# Redesigning an antibody against a Clostridium phage head-tail adaptor

The starting design is an antibody Fv modelled against a putative SPP1-family phage head-tail adaptor from Clostridium.

Target sequence: MKIIDSGEFKHPIQIERLSSGVDEDNIPIEGWNDIIPNKIFRAKIKNMNGYEIIVAQGDTSINKKRFYIRYKKDLNLTTKDRIVYNKQFYNITYVSDIEEAHMYYEIVVELVN

Starting design: VH: QVQLQESGPGLVKPSETLSLTCTVSGFSVSEYKLHWVRQAPGKGLEWLGVIYDDVSQAYNTPFTSRLTISVDTSKNQFSLKLSSVTAADTAVYYCARERGKAPAHWGQGTLVTVSS VL: EIVLTQSPDFQSVTPKEKVTITCRASQSVGNGLHWYQQKPDQSPKLLIKHASVLLSGIPSRFSGSGSGTDFTLTINSLEAEDAATYYCQQSYNHRNTFGQGTKLEIK

Modelled complex:
């Protein structure tokens, strides 16, 4: 597995989960919330290559991106979560702990129109 | 009691940086999410951004490249800097403390005019 | 961006009458919609959070309802002091937005 240089994690992102909870007065709230309260993640970005676009049914737009973030225990990322980056929302379509090494998450996303 | 008070220059020249400070009392700036909201004369409210303990920030999309919000815990203050201002940035600027995900305790507001 | 559209923009109202103001969101905001009152030369005042929860100290003549995209602020028996501009605001996402405002005037 290739070690990603720490300087490559330069893009700030937010990761959100659609969740239910309560406010400080125990009033039910629903909505997109930070998966960790107020946490900004630093990510490396890699755009999808032509082969990956073809496999994804020919959608060749800049709508798709690949994010790498450092591993964090108990993050529990799923495809139901989303990324906020550069004023836009991206749905997560794939997420994995690369080689199960507990070093990096690989997160593939698609722009929300 | 909870109080917020905006301060800064009332007049800023175009292309310069608008700087405002919100001084708070009755709570610590590190304990709550803090908002900046502005209102152009005769117009509606425009949300600018939110900060929590210098760790988490979100800015209204048009301001992402020009706006900085920061916290000074030692002075119990938080601040706004808006670079490259134009006449369109003329407004009353409010600071506010969040309750229940909403800006709830507001300062008096301070008018900033951008003019040559 | 989530756009909030209020209706009406202005309303001239008689004291003791029921007043209804609506806010429509361009996409669902769950219950993350809040109502503010702003009197001339004053700061906004939060009246209702999470669509329907009155804040402490707000008169019971104010109520809120709705979820998702359609929300209503109701003043059941208008008083002269209720003349103000009313704003809805959403916090469903990190980024907040305000509606354009509804101005109430007393006849």
């Amino acid at each position: 597995m290739k070690i990603i240089d720490s300087g490559e994690f330069k893009h700030p992102i937010q990761i959100e989960r659609l969740s239910s909870g309560v406010d400080e007065d125990n009033i039910p709230i629903e909505g997109w919330n930070d998966i960790i309260p107020n946490k900004i993640f630093r990510a490396k970005i890699k755009n999808m290559n032509g082969y990956e676009i073809i496999v994804a049914q020919g959608d060749t737009s800049i709508n798709k991106k690949r994010f790498y973030i450092r591993y964090k225990k108990d993050l529990n990322l799923t495809t139901k979560d989303r990324i906020v980056y550069n004023k836009q929302f991206y749905n997560i379509t794939y997420v994995s702990d690369i080689e199960e090494a507990h070093m990096y998450y690989e997160i593939v996303v698609e722009l929300v129109n | 009691q909870v109080q917020l008070q905006e301060s800064g220059p009332g007049l800023v020249k175009p292309s310069e940086t608008l700087s405002l400070t919100c001084t708070v009392s009755g709570f610590s700036v590190s304990e709550y999410k803090l908002h900046w909201v502005r209102q152009a004369p005769g117009k509606g409210l425009e949300w600018l951004g939110v900060i929590y303990d210098d760790v988490s920030q979100a800015y209204n999309t048009p301001f992402t490249s020009r706006l900085t919000i920061s916290v000074d815990t030692s002075k119990n203050q938080f601040s706004l800097k808006l670079s490259s201002v134009t006449a369109a940035d003329t407004a009353v600027y409010y600071c506010a403390r969040e309750r229940g995900k909403a800006p709830a305790h507001w300062g008096q507001g301070t008018l900033v005019t951008v003019s040559s | 961006e989530i756009v909030l559209t209020q209706s009406p923009d202005f309303q001239s109202v008689t004291p003791k009458e029921k007043v209804t103001i609506t806010c429509r969101a361009s996409q669902s905001v769950g219950n993350g919609l809040h109502w503010y009152q702003q009197k001339p030369d004053q700061s906004p005042k939060l009246l209702i959070k999470h669509a329907s929860v009155l804040l402490s100290g707000i008169p019971s003549r104010f109520s809120g309802s709705g979820s998702g995209t359609d929300f209503t602020l109701t003043i059941n028996s208008l008083e002269a002091e209720d003349a103000a501009t009313y704003y809805c605001q959403q916090s469903y996402n990190h980024r907040n937005t305000f509606g354009q405002g509804t101005k109430l005037e007393i006849k």

Binder residues are marked HC (heavy chain) or LC (light chain) and numbered sequentially along each chain; unmarked residues belong to the target. All structures and outcomes come from computation, with no laboratory measurement behind them.

The antibody sits along an acidic stretch of the target. LC K49 forms salt bridges with D23 and D25, and HC R99 also pairs with D25. LC H50 and LC V53 cover I27, HC K101 rests on I29, and LC Y92 hydrogen-bonds to W32, backbone to backbone. Each round makes replacements in the parent sequence, the best design so far.

## Round 1: HC Y52F, HC A58S, LC H94R

HC Y52 lies against N38, HC A58 has no lasting contact, and LC H94 hydrogen-bonds to E16. For this binder, the replacements greatly help predicted binding, and the variant becomes the parent sequence.

LC R94 forms salt bridges with E16 and D34, hydrogen-bonds to Q14 and lies across V84 and F89. HC F52 adds I40, HC S58 grazes V84 and F89, and HC K33 now pairs with D34. Arginine plausibly suits a site that mixes acids with nonpolar residues, though its share of the gain is not isolated.

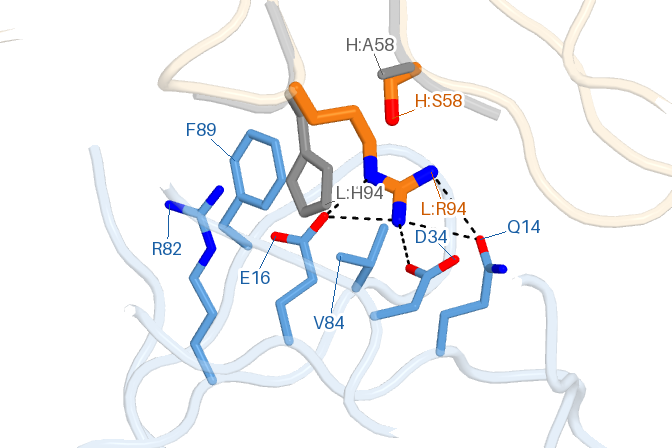
LC H94R and HC A58S near Q14, E16, D34 and F89, with the old binder laid onto the new pose (old side chains gray, new orange, target residues blue). Here and below, any dashes link polar atoms that lie close in one sampled model; the description keeps to bonds found in a majority of the models.

## Round 2: HC D53T, HC V55F, HC Q57L

HC V55 sits against P12 and I40, while HC D53 brushes I40 and HC Q57 brushes K87. The variant's predicted affinity sinks far below that of the parent sequence.

No reliable pose emerges, so the new contacts are unknown. Phenylalanine may be too large for the space valine fills.

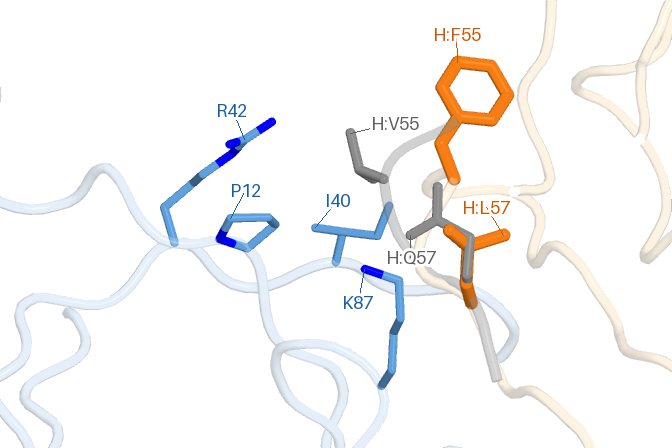
HC V55F and HC Q57L near P12, I40, R42 and K87, with the variant laid onto the earlier pose.

## Round 3: HC Q57D, HC S58A, HC K101R

HC Q57 skims K87, and HC S58 skims V84 and F89. HC K101 rests on I29 and hydrogen-bonds to N33 and the W32 backbone. The computed verdict is that the set strongly destabilizes binding.

HC D57 settles against K87, HC A58 stays marginal, and HC R101 repeats the lysine's contacts. These contacts do not explain the loss.

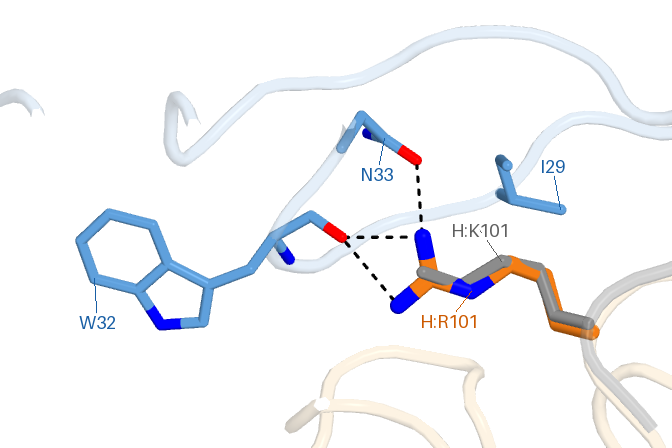
HC K101R beside I29, W32 and N33.

## Round 4: HC Q57D

HC Q57, in glancing contact with K87, is now replaced alone. The modelled outcome is a more stable complex, and the replacement is carried forward.

HC D57 presses against K87 and forms a salt bridge, which likely explains the gain. By inference, the loss in round 3 involves HC S58A, HC K101R or their combination with the aspartate. A group of replacements can hide a useful one.

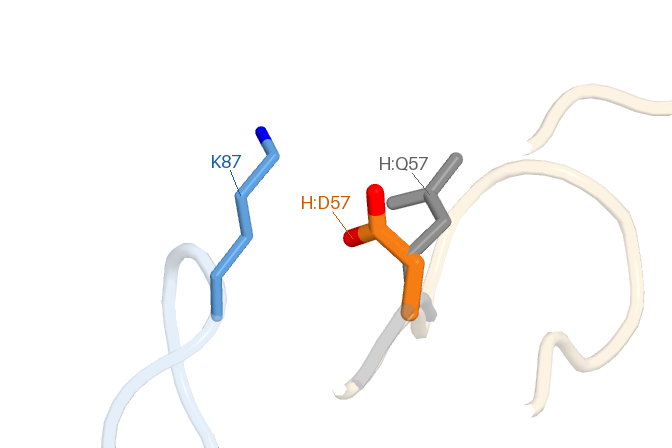
HC Q57D beside K87.

## Round 5: LC N93S

LC N93 hydrogen-bonds to R82. With serine here, the binder is predicted to bind much less readily.

LC S93 holds no steady contact, and the links from HC K33 to N38 and from HC R99 to E24 also disappear. Asparagine's length and amide group seem matched to R82.

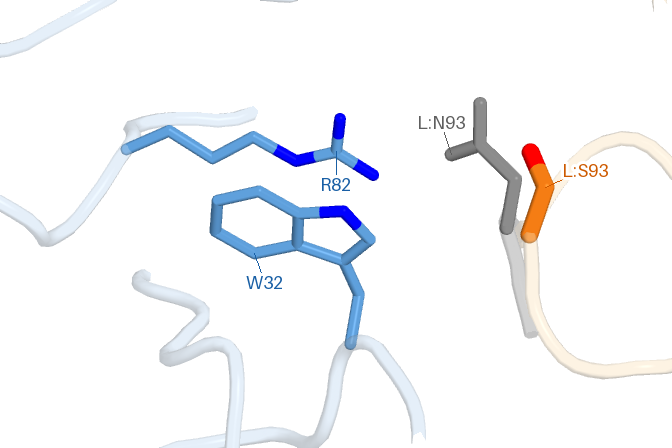
LC N93S near W32 and R82.

## Round 6: HC Y59V, HC G100E, LC R95S

HC Y59 leans on K87, and the HC G100 backbone hydrogen-bonds to E24. LC R95 bonds to the K87 backbone and touches F89. For this binder, the replacements severely hinder predicted binding.

HC V59 and LC S95 lose touch with the target, while HC E100 lies close to the like charges of D23 and E24. Any side chain may be awkward at this glycine, an acid especially, but the other replacements could contribute too.

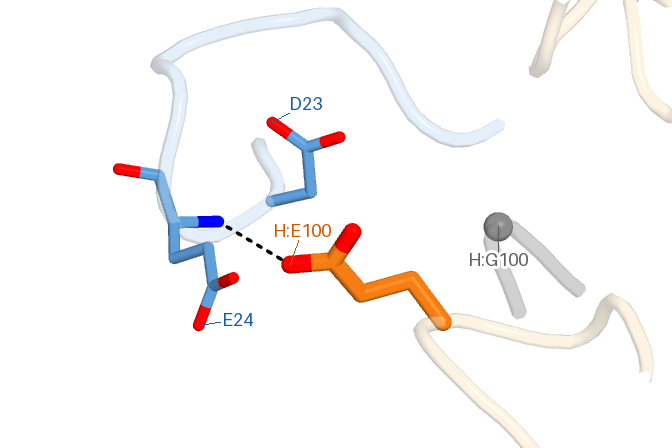
HC G100E beside D23 and E24.

## Round 7: HC F52Y, HC S56G, HC K101R

HC F52 contacts N38 and I40, HC S56 hydrogen-bonds to Q14, and HC K101 engages I29, W32 and N33. The variant's computed affinity falls far below that of the parent sequence.

HC Y52 gives up I40, HC G56 makes only faint contact, and HC K33 loses D34 and N38. HC R101 again keeps the lysine's partners. A looser fit around N38 and I40 is one possible cause.

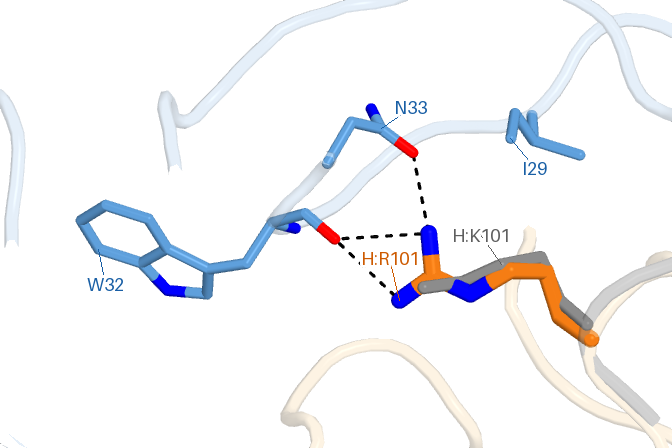
HC K101R with I29, W32 and N33.

## Round 8: HC D57S, HC Y59W, LC V53I

HC D57 pairs with K87, HC Y59 rests on the same lysine, and LC V53 covers I27. The prediction finds this set strongly destabilizing for binding.

HC W59 and LC I53 keep their partners, but HC S57 only brushes V84. Losing the salt bridge probably contributes, in line with round 4.

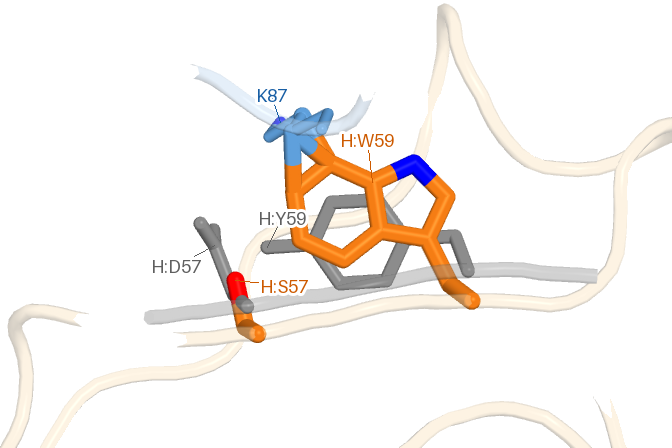
HC D57S and HC Y59W around K87.

## Round 9: HC S56Q, HC D57Y, LC N93Q

The old residues all make polar contacts: HC S56 with Q14, HC D57 with K87, and LC N93 with R82. The modelled outcome is a far less stable complex.

All those contacts vanish. HC Q56 finds no steady partner, HC Y57 grazes I40, and LC Q93 grazes W32. Glutamine retains asparagine's amide yet misses R82, suggesting that geometry matters as well as the functional group.

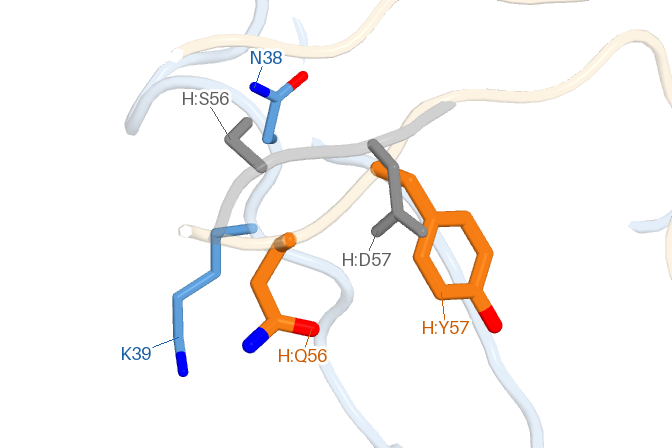
HC S56Q and HC D57Y near N38 and K39, with the old binder laid onto the new pose.

## Round 10: LC G30D, LC Y92N, LC R94K

LC G30 skims E30. LC Y92 covers L18, E30 and G31 and bonds to W32, while LC R94 engages Q14, E16, V84 and F89. The binder is now expected to bind much less readily.

LC D30 puts an acid beside E30, LC N92 barely reaches that residue, and LC K94 has no persistent contact. Repulsion and lost packing may both matter. Positive charge alone appears insufficient at LC 94, perhaps because lysine lacks arginine's broad hydrogen-bonding head.

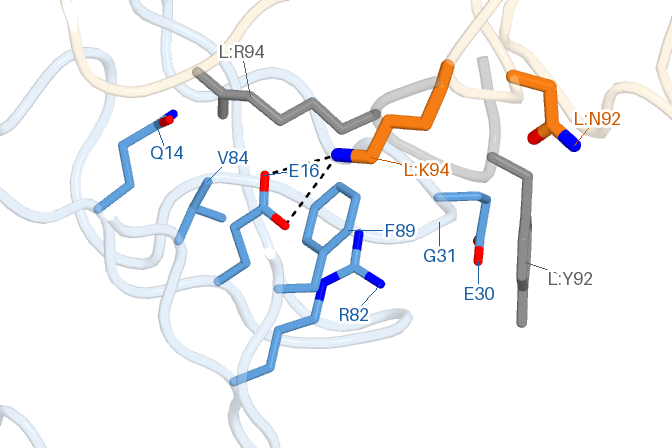
LC R94K and LC Y92N near Q14, E16, E30, G31, V84 and F89.

## Round 11: HC S56E, HC Y59F, HC G100Y

HC S56 bonds to Q14, HC Y59 touches K87, and the HC G100 backbone bonds to E24. For this binder, the replacements hinder predicted binding.

HC E56 forms a salt bridge with K87 as HC D57 loses its own, so the new acid may simply compete for the same partner. HC F59 stays on K87, and HC Y100 adds packing against D23 and E24. Extra contact need not improve a design.

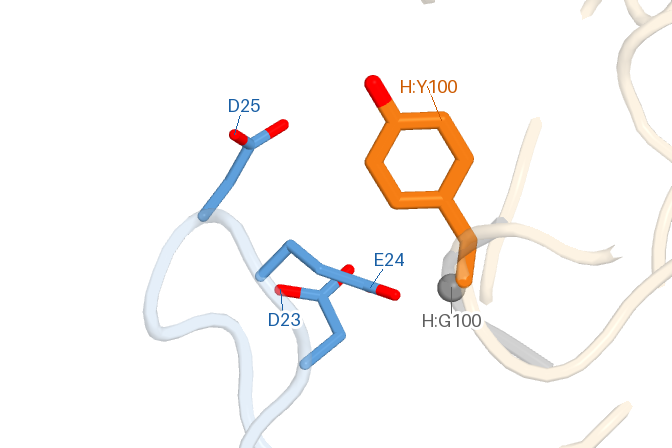
HC G100Y beside D23, E24 and D25.

## Round 12: HC D54E, HC Y59S, HC A104D

HC D54 and HC A104 have no regular target partner, while HC Y59 leans on K87. The variant's predicted affinity rises above that of the parent sequence, and all three replacements are kept.

HC E54 lies against P12 and forms a salt bridge with R42, whereas HC S59 and HC D104 make no steady contact. Nearby, HC F52 gains Q14 as HC S56 leaves it. Glutamate's extra reach is the most visible explanation, although it is not tested alone.

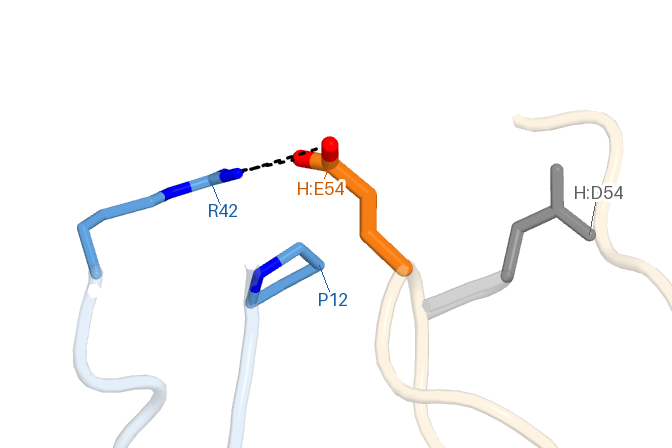
HC D54E beside P12 and R42.

## Round 13: HC E31N, LC Y92D, LC R94P

The HC E31 backbone bonds to N38, LC Y92 spans L18 and E30 to W32, and LC R94 pairs with E16 and D34. The computed verdict is a large destabilization of binding.

The variant cannot be placed confidently on the target. Removing an aromatic ring and an arginine, while adding an acid and a rigid proline, plausibly disrupts this LC loop.

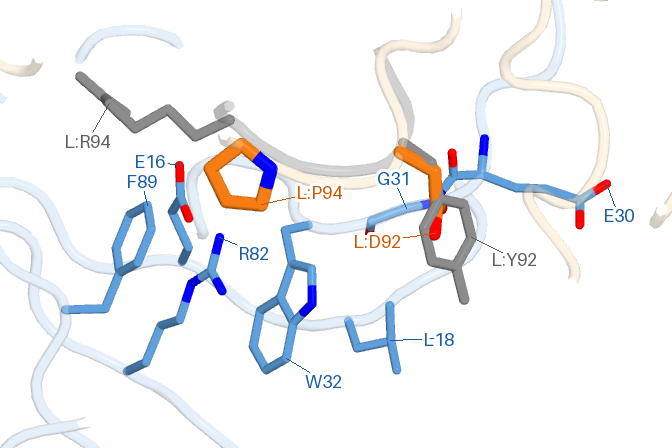
LC R94P and LC Y92D near E16, L18, E30, W32 and F89, with the variant laid onto the earlier pose.

## Round 14: HC E54K, LC G30L, LC K49S

HC E54 pairs with R42, LC G30 brushes E30, and the framework residue LC K49 bridges D23 and D25. The predicted outcome is a greatly destabilized complex.

HC K54 keeps only P12, LC S49 loses both acids, and LC L30 rests on E30. HC D57 also loses its bridge to K87. The lost charge pairs probably outweigh the added packing.

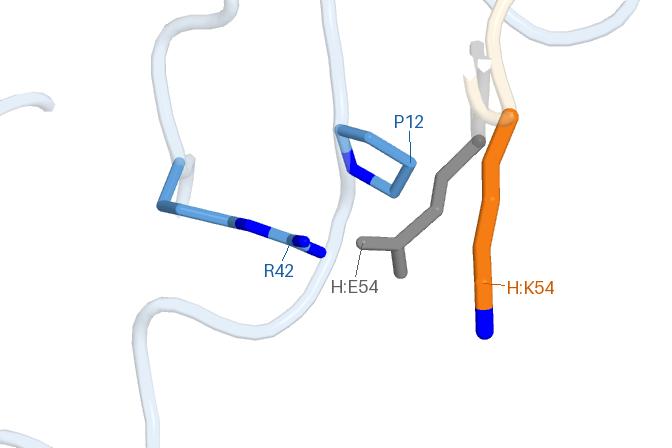
HC E54K beside P12 and R42.

## Round 15: HC S56A, HC G100V, LC G32M

HC S56 now hydrogen-bonds to the backbone of N86 and K87, HC G100 bonds to E24, and LC G32 skims E30. With these replacements, the binder is predicted to bind far less readily.

The pose is too uncertain to read. Bulky side chains in place of both glycines could crowd the interface or strain the loops.

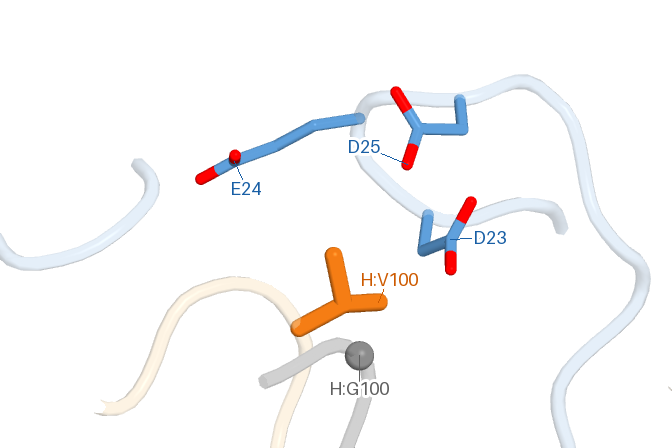
HC G100V near D23, E24 and D25.

## Round 16: LC R95K

LC R95 lies against F89. For this binder, lysine greatly hinders predicted binding.

LC K95 still touches F89, but neighbouring LC R94 loses its salt bridge with D34. The arginine at LC 95 may help position its neighbour, which would make even a charge-preserving replacement costly.

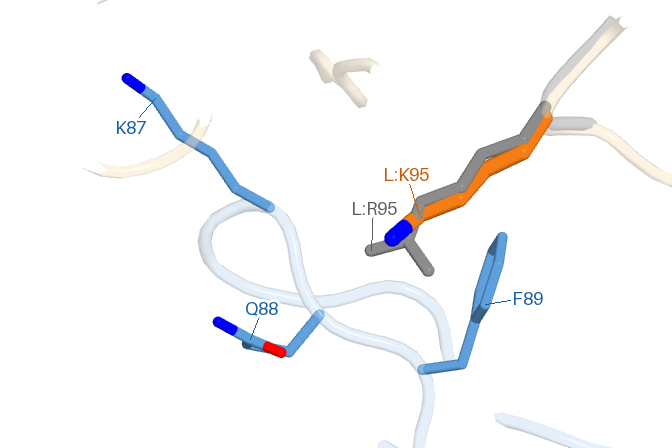
LC R95K beside K87, Q88 and F89.

## Round 17: HC V29I, HC K33H, HC K101R

HC V29 has no lasting target contact, HC K33 engages D34 and N38, and HC K101 meets I29, W32 and N33. The variant's predicted affinity drops far below that of the parent sequence.

Neither HC I29 nor HC H33 holds the target, so the lost D34 salt bridge is a likely factor. HC R101 preserves its contacts, yet every variant carrying it fares poorly; it remains a suspect that is never tested alone.

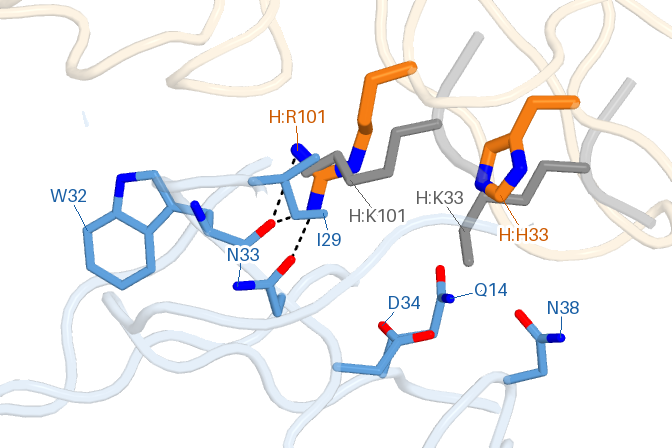
HC K101R and HC K33H near I29, W32, N33, D34 and N38.

## The final design

The best design comes from round 12 and is predicted to bind far better than the start. It carries HC Y52F, HC D54E, HC Q57D, HC A58S, HC Y59S, HC A104D and LC H94R.

Final sequence: VH: QVQLQESGPGLVKPSETLSLTCTVSGFSVSEYKLHWVRQAPGKGLEWLGVIFDEVSDSSNTPFTSRLTISVDTSKNQFSLKLSSVTAADTAVYYCARERGKAPDHWGQGTLVTVSS VL: EIVLTQSPDFQSVTPKEKVTITCRASQSVGNGLHWYQQKPDQSPKLLIKHASVLLSGIPSRFSGSGSGTDFTLTINSLEAEDAATYYCQQSYNRRNTFGQGTKLEIK

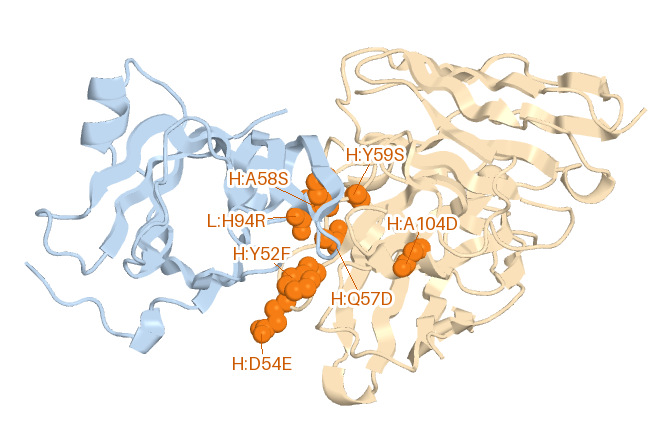
The whole final complex, with the target pale blue, the binder pale orange and side chains that differ from the start as orange spheres.

## What this target wants from a binder

The predictions favor charges matched patch by patch. Basic residues meet the target's acids: LC R94 at E16 and D34, HC K33 at D34, LC K49 at D23 and D25, and HC R99 at D25. Acids meet its basic residues, with HC E54 at R42 and HC D57 at K87.

Around these pairs, they favor aromatic rings at HC 52 and LC 92, a compact nonpolar side chain at HC 55, and a small hydrogen-bonding one at HC 56. LC H50, LC V53 and HC K101 cover the I27 and I29 patch. The firmest evidence, from single replacements, supports aspartate at HC 57, asparagine at LC 93 and arginine at LC 95; the other preferences are inferred from grouped replacements and modelled contacts.

The predictions argue against breaking established salt bridges, adding acids beside D23, E24 or E30, and enlarging the glycines at HC 100, LC 30 and LC 32. They also caution against treating lysine and arginine as interchangeable on this surface.